Antibody design against a bacterial FeoA family protein

The target is a bacterial protein of the FeoA family, a group of small proteins associated with ferrous iron uptake. The site takes in its N-terminus, the strand near its C-terminus, and a neighbouring strand with the loops around it.

Target sequence: MVPLAMCKEGEKVVVKGITGGRGIRTRLEGLGIVPGTVMEVLKSGPGPVVVKINGSRVALGFGEAMKIYVEEGA

Starting antibody Fv: VH: EVQLVESGGGLVKPGGSLRLSCAASGFTFSSYAMHWVRQTPEKRLEWVATIRSKSGSSYFPDSVKGRFTISRDNAKNSLYLQMNSLRAEDTAVYYCARAKTVKTIGGLDVMDVWGQGTTVTVSS VL: DIVMTQTPLSLSVTPGQPASISCKSSQRVPEIWDYSMLNWYLQKPGQSPQLLIYYVSNRASGVPDRFSGSGSGTDFTLKISRVEAEDVGVYYCMQFEGMSYTFGGGTKVEIK

Modelled complex:
Amino acid sequence: MVPLAMCKEGEKVVVKGITGGRGIRTRLEGLGIVPGTVMEVLKSGPGPVVVKINGSRVALGFGEAMKIYVEEGA
Amino acid sequence: EVQLVESGGGLVKPGGSLRLSCAASGFTFSSYAMHWVRQTPEKRLEWVATIRSKSGSSYFPDSVKGRFTISRDNAKNSLYLQMNSLRAEDTAVYYCARAKTVKTIGGLDVMDVWGQGTTVTVSS
Amino acid sequence: DIVMTQTPLSLSVTPGQPASISCKSSQRVPEIWDYSMLNWYLQKPGQSPQLLIYYVSNRASGVPDRFSGSGSGTDFTLKISRVEAEDVGVYYCMQFEGMSYTFGGGTKVEIK
């Protein structure tokens, strides 16, 4: 398990959990980032991390992406 | 029975290189992330490397980053640690460890199985 | 830098008596969902470390119920309700944060 911000471009990952307070968890859940969400890493740091979720692109700040823990996808 | 056996330890001068091996048996090696952890003469435990099972992505603490490389050969059930530019503070017993995801939604990778260790001594 | 401070550094315990080991983190231990990323390892004499407790309070397979863990935030405790001769060794806490594993300095448990 690894922070999303530390994944390489092209990796397919599954969200395992989100660390941090209720505010960040609610915000990420509002973007469709919950346990079980499948993502593809389109851009890794430095700077914003971009993921693909169900065909949509989502940009995350590096700090946000460090709070999303993922596992290798199928 | 799950087993991990390290080898390749020895005496080396500062600035030298050494390659450690870890032979895995009793489980599907290619399905597990793997770690190297060292134990200093003062009995402190220090994480030194991780390699993921599928992507092969590797991770290191700043103390060894740029000097150590972790690799795996899934066909041979083998894990490797290449150590370059060795320093006296790298003297330790080196363990390989298996990362197992324990149950629950947030699943933590725990170091559930450790080898017996191989001793590296860096001395003039 | 994260520092994990274990107290005491060593314990000498009469068989059948309880033992308690403290682990204090310089920073809040991360919670992924409601699970704090804090584990305990035991290294028996002449052996490699073995997993004892994961996620603060969950016993690993084969670990007797006389071992229990508790704590949150920065303060964590491992308790042995009745120490037995097989419990001798060095106990380490460990936290997982970022993609880093940080161990405590260890607590040696001996039998009087």
């Amino acid at each position: 398990m690894v922070p999303l911000a530390m994944c390489k471009e092209g990796e397919k990952v599954v969200v395992k959990g989100i660390t941090g307070g209720r505010g960040i968890r609610t915000r990420l859940e509002g973007l469709g980032i919950v346990p079980g969400t499948v993502m593809e890493v389109l851009k890794s740091g430095p700077g914003p991390v971009v993921v693909k979720i169900n065909g949509s692109r989502v940009a995350l700040g590096f700090g946000e992406a460090m709070k999303i823990y993922v596992e290798e996808g199928a | 029975e799950v087993q991990l056996v390290e080898s390749g330890g020895g005496l080396v001068k500062p600035g030298g290189s050494l390659r450690l091996s870890c032979a895995a048996s009793g489980f599907t090696f290619s399905s597990y992330a793997m770690h190297w952890v060292r134990q200093t003469p003062e009995k402190r435990l220090e994480w030194v490397a991780t390699i993921r099972s599928k992507s092969g992505s590797s991770y290191f603490p700043d103390s060894v980053k740029g000097r150590f490389t972790i690799s795996r050969d899934n066909a041979k059930n083998s894990l490797y640690l290449q150590m370059n530019s060795l320093r006296a503070e790298d003297t330790a017993v080196y363990y390989c460890a298996r990362a197992k995801t324990v149950k629950t939604i947030g699943g933590l990778d725990v170091m559930d199985v450790w080898g017996q260790g191989t001793t590296v001594t860096v001395s003039s | 830098d994260i520092v994990m401070t274990q107290t005491p550094l060593s314990l000498s315990v009469t068989p059948g008596q309880p033992a308690s080991i403290s682990c204090k983190s310089s920073q809040r231990v991360p919670e992924i969902w409601d699970y704090s990323m804090l584990n305990w390892y035991l290294q028996k004499p002449g052996q490699s470390p073995q997993l004892l407790i994961y996620y603060v309070s969950n016993r690993a397979s084969g670990v007797p119920d006389r071992f229990s863990g508790s704590g949150s935030g920065t303060d964590f405790t491992l308790k042995i309700s009745r120490v037995e001769a097989e419990d001798v060794g060095v106990y380490y806490c460990m936290q997982f944060e970022g993609m880093s594993y940080t161990f405590g300095g260890g607590t040696k448990v001996e039998i009087k």

Heavy and light chain residues carry the prefixes H: and L: and are numbered sequentially along each chain. Residues without a prefix belong to the target. All structures and effects on binding described here are computed predictions, not laboratory measurements.

In the starting design, CDR-H2 faces the acidic E11 and E72, CDR-H3 lies against M1, and the light chain covers G17, P35, Y69 and part of the N-terminal stretch.

The first variant is H:I105R in CDR-H3, and its predicted effect is positive. The isoleucine only grazes K16, and the arginine finds no stable partner in this model, but neighbouring H:G106 gains a backbone hydrogen bond to K16. The benefit may therefore come from how the loop settles. The mutation is carried forward.

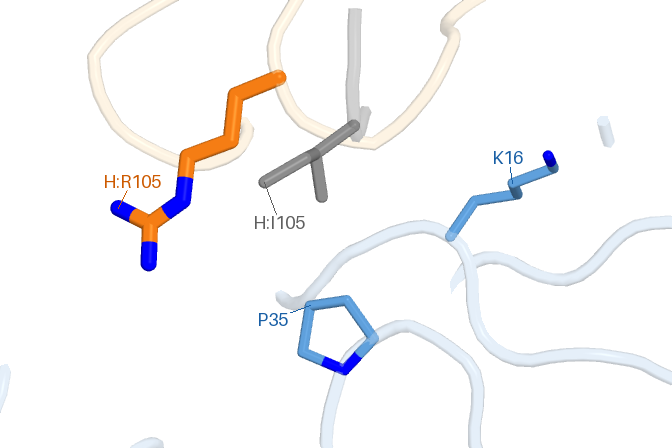
H:I105R near K16 and P35, with the old side chain in gray, the new one in orange and target residues in blue. Dashes in these pictures mark polar contacts in a single prediction; some don't hold up in repeat predictions, and the text doesn't count them.

Pairing H:S57E with L:G98Y gives a variant that scores below the best design so far. In CDR-H2, the serine's hydrogen bond to E11 gives way to a glutamate salt bridge with K8. In CDR-L3, the tyrosine keeps the backbone hydrogen bond to Y69 and rests against M66. Despite gains elsewhere, including a salt bridge from H:R105 to E29, the hydrogen bonds from H:S55 to E72 and H:Y59 to M6 disappear. The cost cannot be assigned to either mutation, and neither is kept.

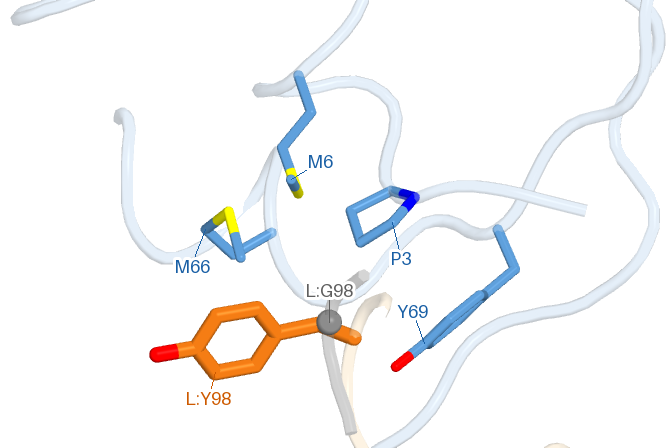
L:G98Y with target residues P3, M6, M66 and Y69.

L:G98L, made alone, is predicted to be very harmful. Leucine also reaches M66 and preserves the backbone bond to Y69, yet packing is lost between L:I32 and T19, L:M37 and Y69, and L:F96 and M1. A side chain here seems to shift the light chain on the target, at a cost the new contacts do not repay.

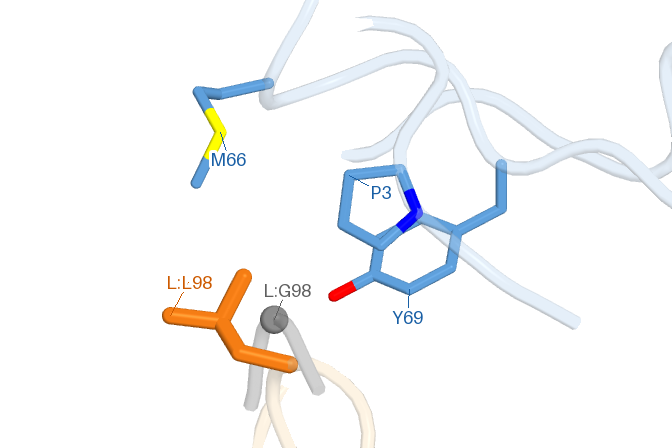
L:G98L with target residues P3, M66 and Y69.

The next variant combines H:K54R with L:G98M and scores far below the best design so far. In CDR-H2, arginine reproduces the lysine's contacts with E72 and G73. The methionine touches M66 but lacks the glycine's backbone bond to Y69. Although L:W33 gains contacts with K16 and I18, H:G106 loses its bond to K16 and L:M99 leaves P3. The contacts cast suspicion on the methionine, though this pair cannot establish that.

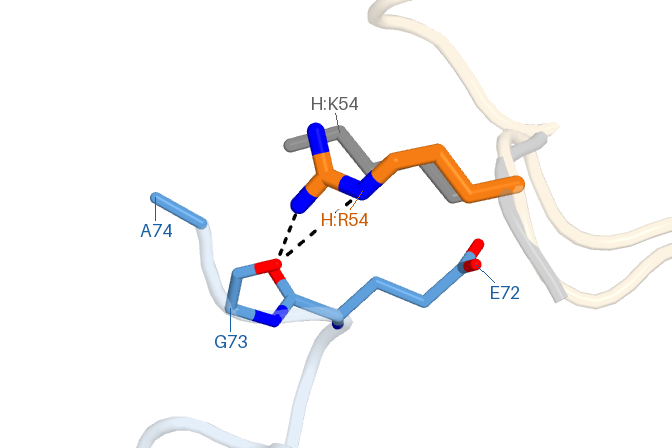
H:K54R beside target residues E72, G73 and A74.

With L:G98M by itself, the predicted effect is strongly negative, so the methionine is enough to cause a large loss. It again meets M66, this time with the Y69 backbone bond intact, while L:I32 leaves T19, L:M99 leaves P3 and H:Y59 loses its bond to M6. Keeping the Y69 bond is apparently not sufficient, and the glycine stays.

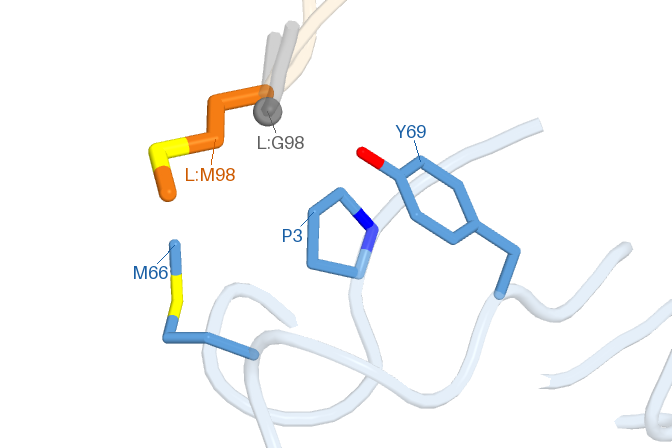
L:G98M with target residues P3, M66 and Y69.

H:D109Y together with L:P30L is predicted to be helpful. In CDR-H3, the aspartate hydrogen bonds to the M1 backbone but puts a negative charge close to E71. Tyrosine removes that likely repulsion and lies against M1, K16 and E71. In CDR-L1, the proline hardly reaches T19, whereas the longer leucine packs against both T19 and the Y69 ring. Elsewhere, H:G107 and L:W33 gain hydrogen bonds to K16 and H:R52 gains a salt bridge to E71, while H:Y59 lets go of M6. Both mutations make chemical sense, but this variant does not separate their effects. Both are carried forward.

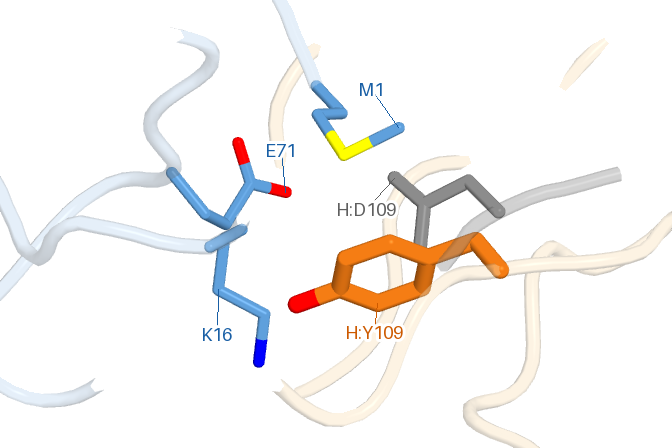
H:D109Y among target residues M1, K16 and E71.

H:Y32S in CDR-H1 is predicted to be harmless, scoring about level with the best design so far. Neither side chain makes a lasting contact with the target, which fits the lack of change. The tyrosine is retained.

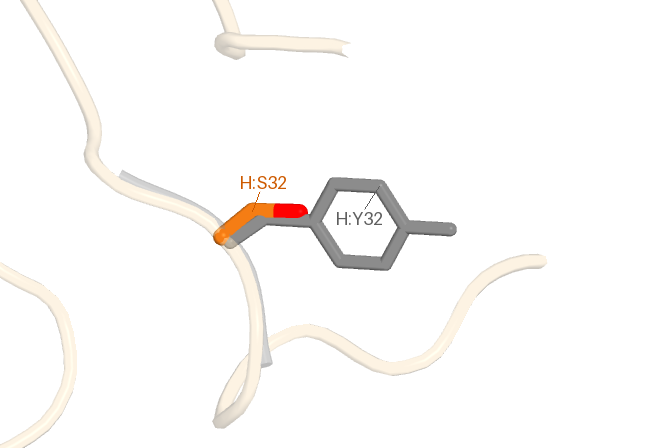
H:Y32S, with no target residue close enough to be drawn.

For H:G106A, the predicted effect is strongly negative. The glycine bonds to K16 through its backbone, but the alanine variant cannot be placed on the target reliably, so its contacts are unknown. One possibility is that this turn of CDR-H3 needs glycine's flexibility or has no room for even a methyl group.

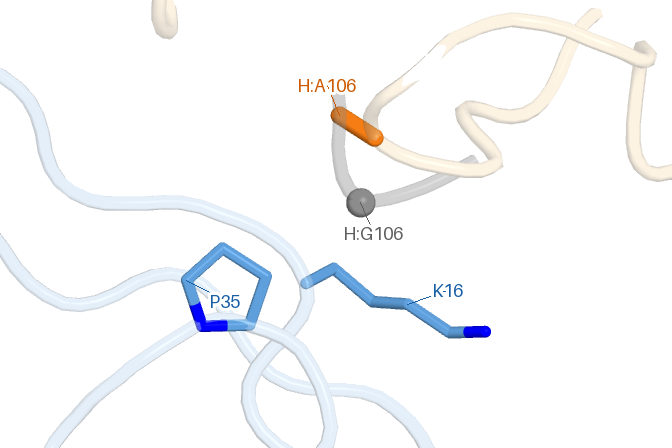
H:G106A with target residues K16 and P35.

H:R52T in CDR-H2 scores far below the best design so far. The arginine forms salt bridges with E11 and E71 and leans on E72. Threonine touches and hydrogen bonds to E72, and H:S57 picks up E11, but the salt bridges vanish, as does a bond from H:S53 to E72. The loss may reflect this particular rearrangement around E72 and does not by itself show that a positive charge is required.

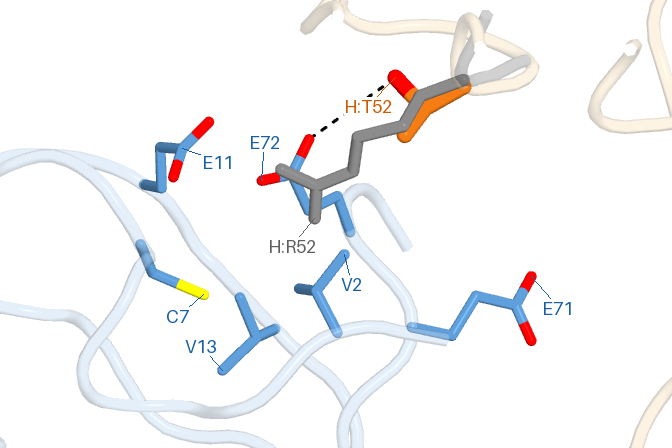
H:R52T with target residues V2, E11, E71 and E72 and their neighbours.

L:G98P is predicted to be harmful. Proline, which has a constrained backbone and no amide hydrogen, replaces the hydrogen bond to Y69 with a packing contact, and L:F96 comes away from M1 and Y69. Every variant replacing this glycine has scored lower, which suggests that its small size or backbone freedom lets CDR-L3 seat against the target.

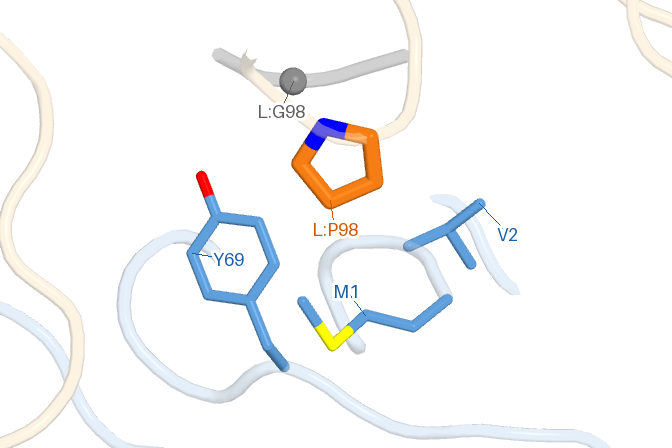
L:G98P near M1, V2 and Y69, with the old binder laid onto the new pose.

A variant carrying H:K100T and L:E97H scores above the best design so far. Neither lysine nor threonine at the CDR-H3 position holds on to the target, and both glutamate and histidine in CDR-L3 merely brush Y69. H:R52 loses its salt bridge to E71. The contacts do not explain the gain or show which mutation supplies it. Both are kept.

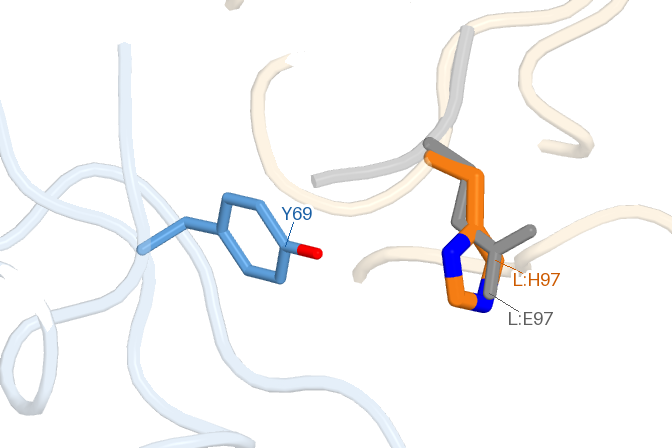
L:E97H beside target residue Y69.

H:G106D is predicted to be very harmful. An aspartate might be expected to pair with K16, but it scarcely touches the lysine, and the glycine's backbone bond is gone. H:L108 and L:W33 also stop packing against K16, and the salt bridge that H:R105 by now makes with E29 breaks. Together with the alanine result, this suggests that the loop's fit depends on having no side chain here.

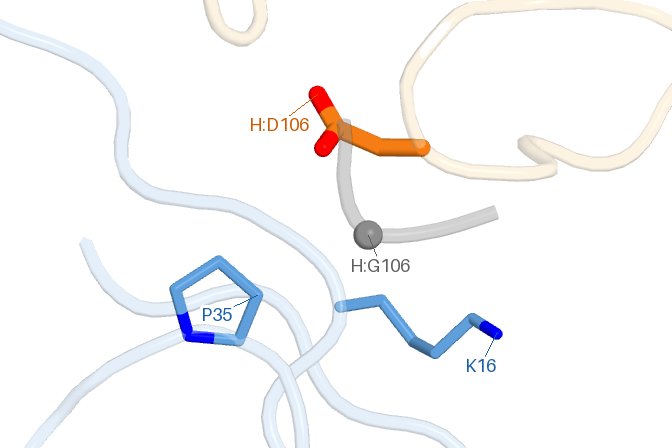
H:G106D with target residues K16 and P35.

When H:K54R is made alone, the predicted effect is neutral. Both residues bond to E72 through the backbone, and the arginine's added hydrogen bond to the G73 backbone brings no clear benefit. This agrees with L:G98M being the damaging partner in the earlier pair. The lysine remains.

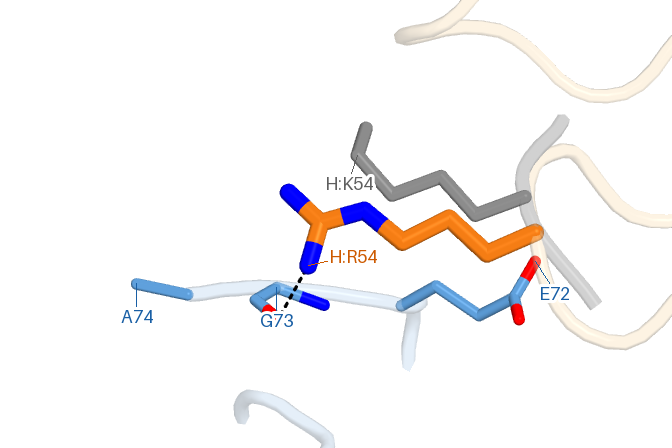
H:K54R with target residues E72, G73 and A74.

L:L30P, a return to the starting residue, scores far below the best design so far. The leucine's packing against T19 and Y69 is lost, along with the backbone bond from L:E31 to T19, and a new contact between L:I32 and T19 does not compensate. This isolates the leucine as important in the current design, probably for both its hydrophobic contact and the shape it allows CDR-L1. It stays, and the separate contribution of H:D109Y remains unknown.

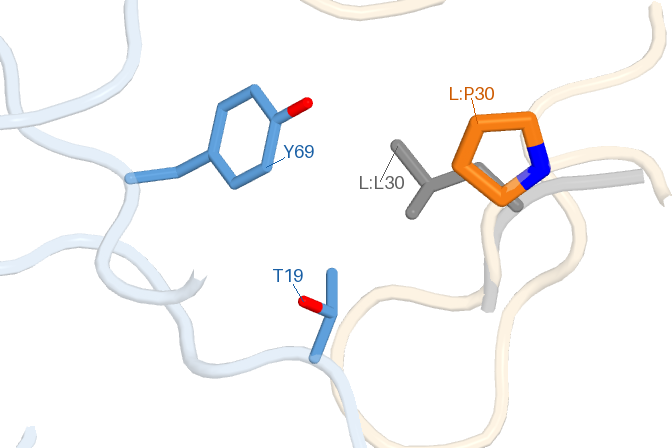
L:L30P beside target residues T19 and Y69.

H:R52N is predicted to be helpful and is kept. The arginine's salt bridge to E11 and packing against E72 give way to only faint contact with E71 and E72. H:S53 and H:K54 lose their hydrogen bonds to E72, but H:S55 now packs against it, H:Y59 hydrogen bonds to it, and H:Y109 hydrogen bonds to E71. The gain plausibly comes from this reorganisation. Since threonine, also small and neutral, scores poorly in an earlier background, neither size nor charge alone explains this position.

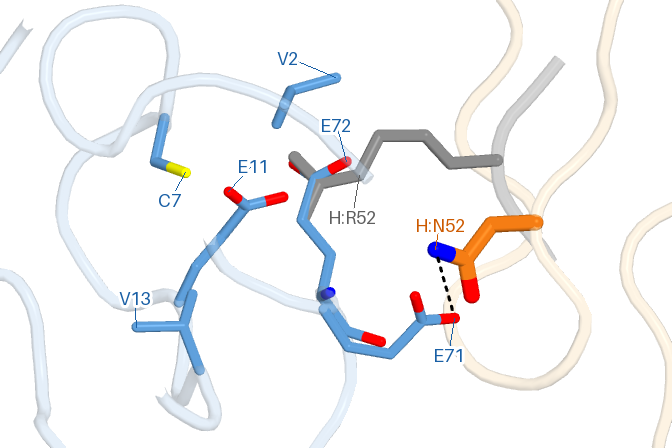
H:R52N with target residues V2, E11, E71 and E72 and their neighbours.

This last variant is the best overall. It carries H:R52N, H:K100T, H:I105R, H:D109Y, L:P30L and L:E97H, scores far above the starting design, and has a confidently predicted interface.

Final design: VH: EVQLVESGGGLVKPGGSLRLSCAASGFTFSSYAMHWVRQTPEKRLEWVATINSKSGSSYFPDSVKGRFTISRDNAKNSLYLQMNSLRAEDTAVYYCARATTVKTRGGLYVMDVWGQGTTVTVSS VL: DIVMTQTPLSLSVTPGQPASISCKSSQRVLEIWDYSMLNWYLQKPGQSPQLLIYYVSNRASGVPDRFSGSGSGTDFTLKISRVEAEDVGVYYCMQFHGMSYTFGGGTKVEIK

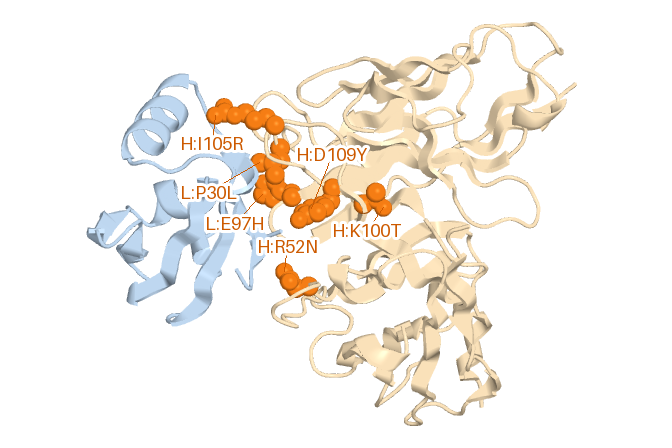
The final complex, with the target in pale blue, the binder in pale orange and the side chains that differ from the start as orange spheres.

The predictions favor a binder that grips the stretch from K16 to T19 with backbone hydrogen bonds and covers M1 and Y69 with hydrophobic side chains. H:G106, H:G107, L:E31 and L:W33 supply those bonds, and the tryptophan also spreads over K16, G17, I18 and P35. Leucine at L:30 is the best-supported packing choice, joined by L:I32, L:F96, L:M99 and H:L108. Complementary charges pair H:R105 with E29 and L:D34 with R25. At the acidic E71 and E72, the favored arrangement is neutral and polar, with asparagine at H:52 and hydrogen-bonding tyrosines at H:59 and H:109.

The predictions are indifferent to serine at H:32 and arginine at H:54, and they disfavor threonine at H:52 and proline at L:30. Most consistently, they favor keeping glycine at H:106 and L:98, even where a larger residue offers a new contact.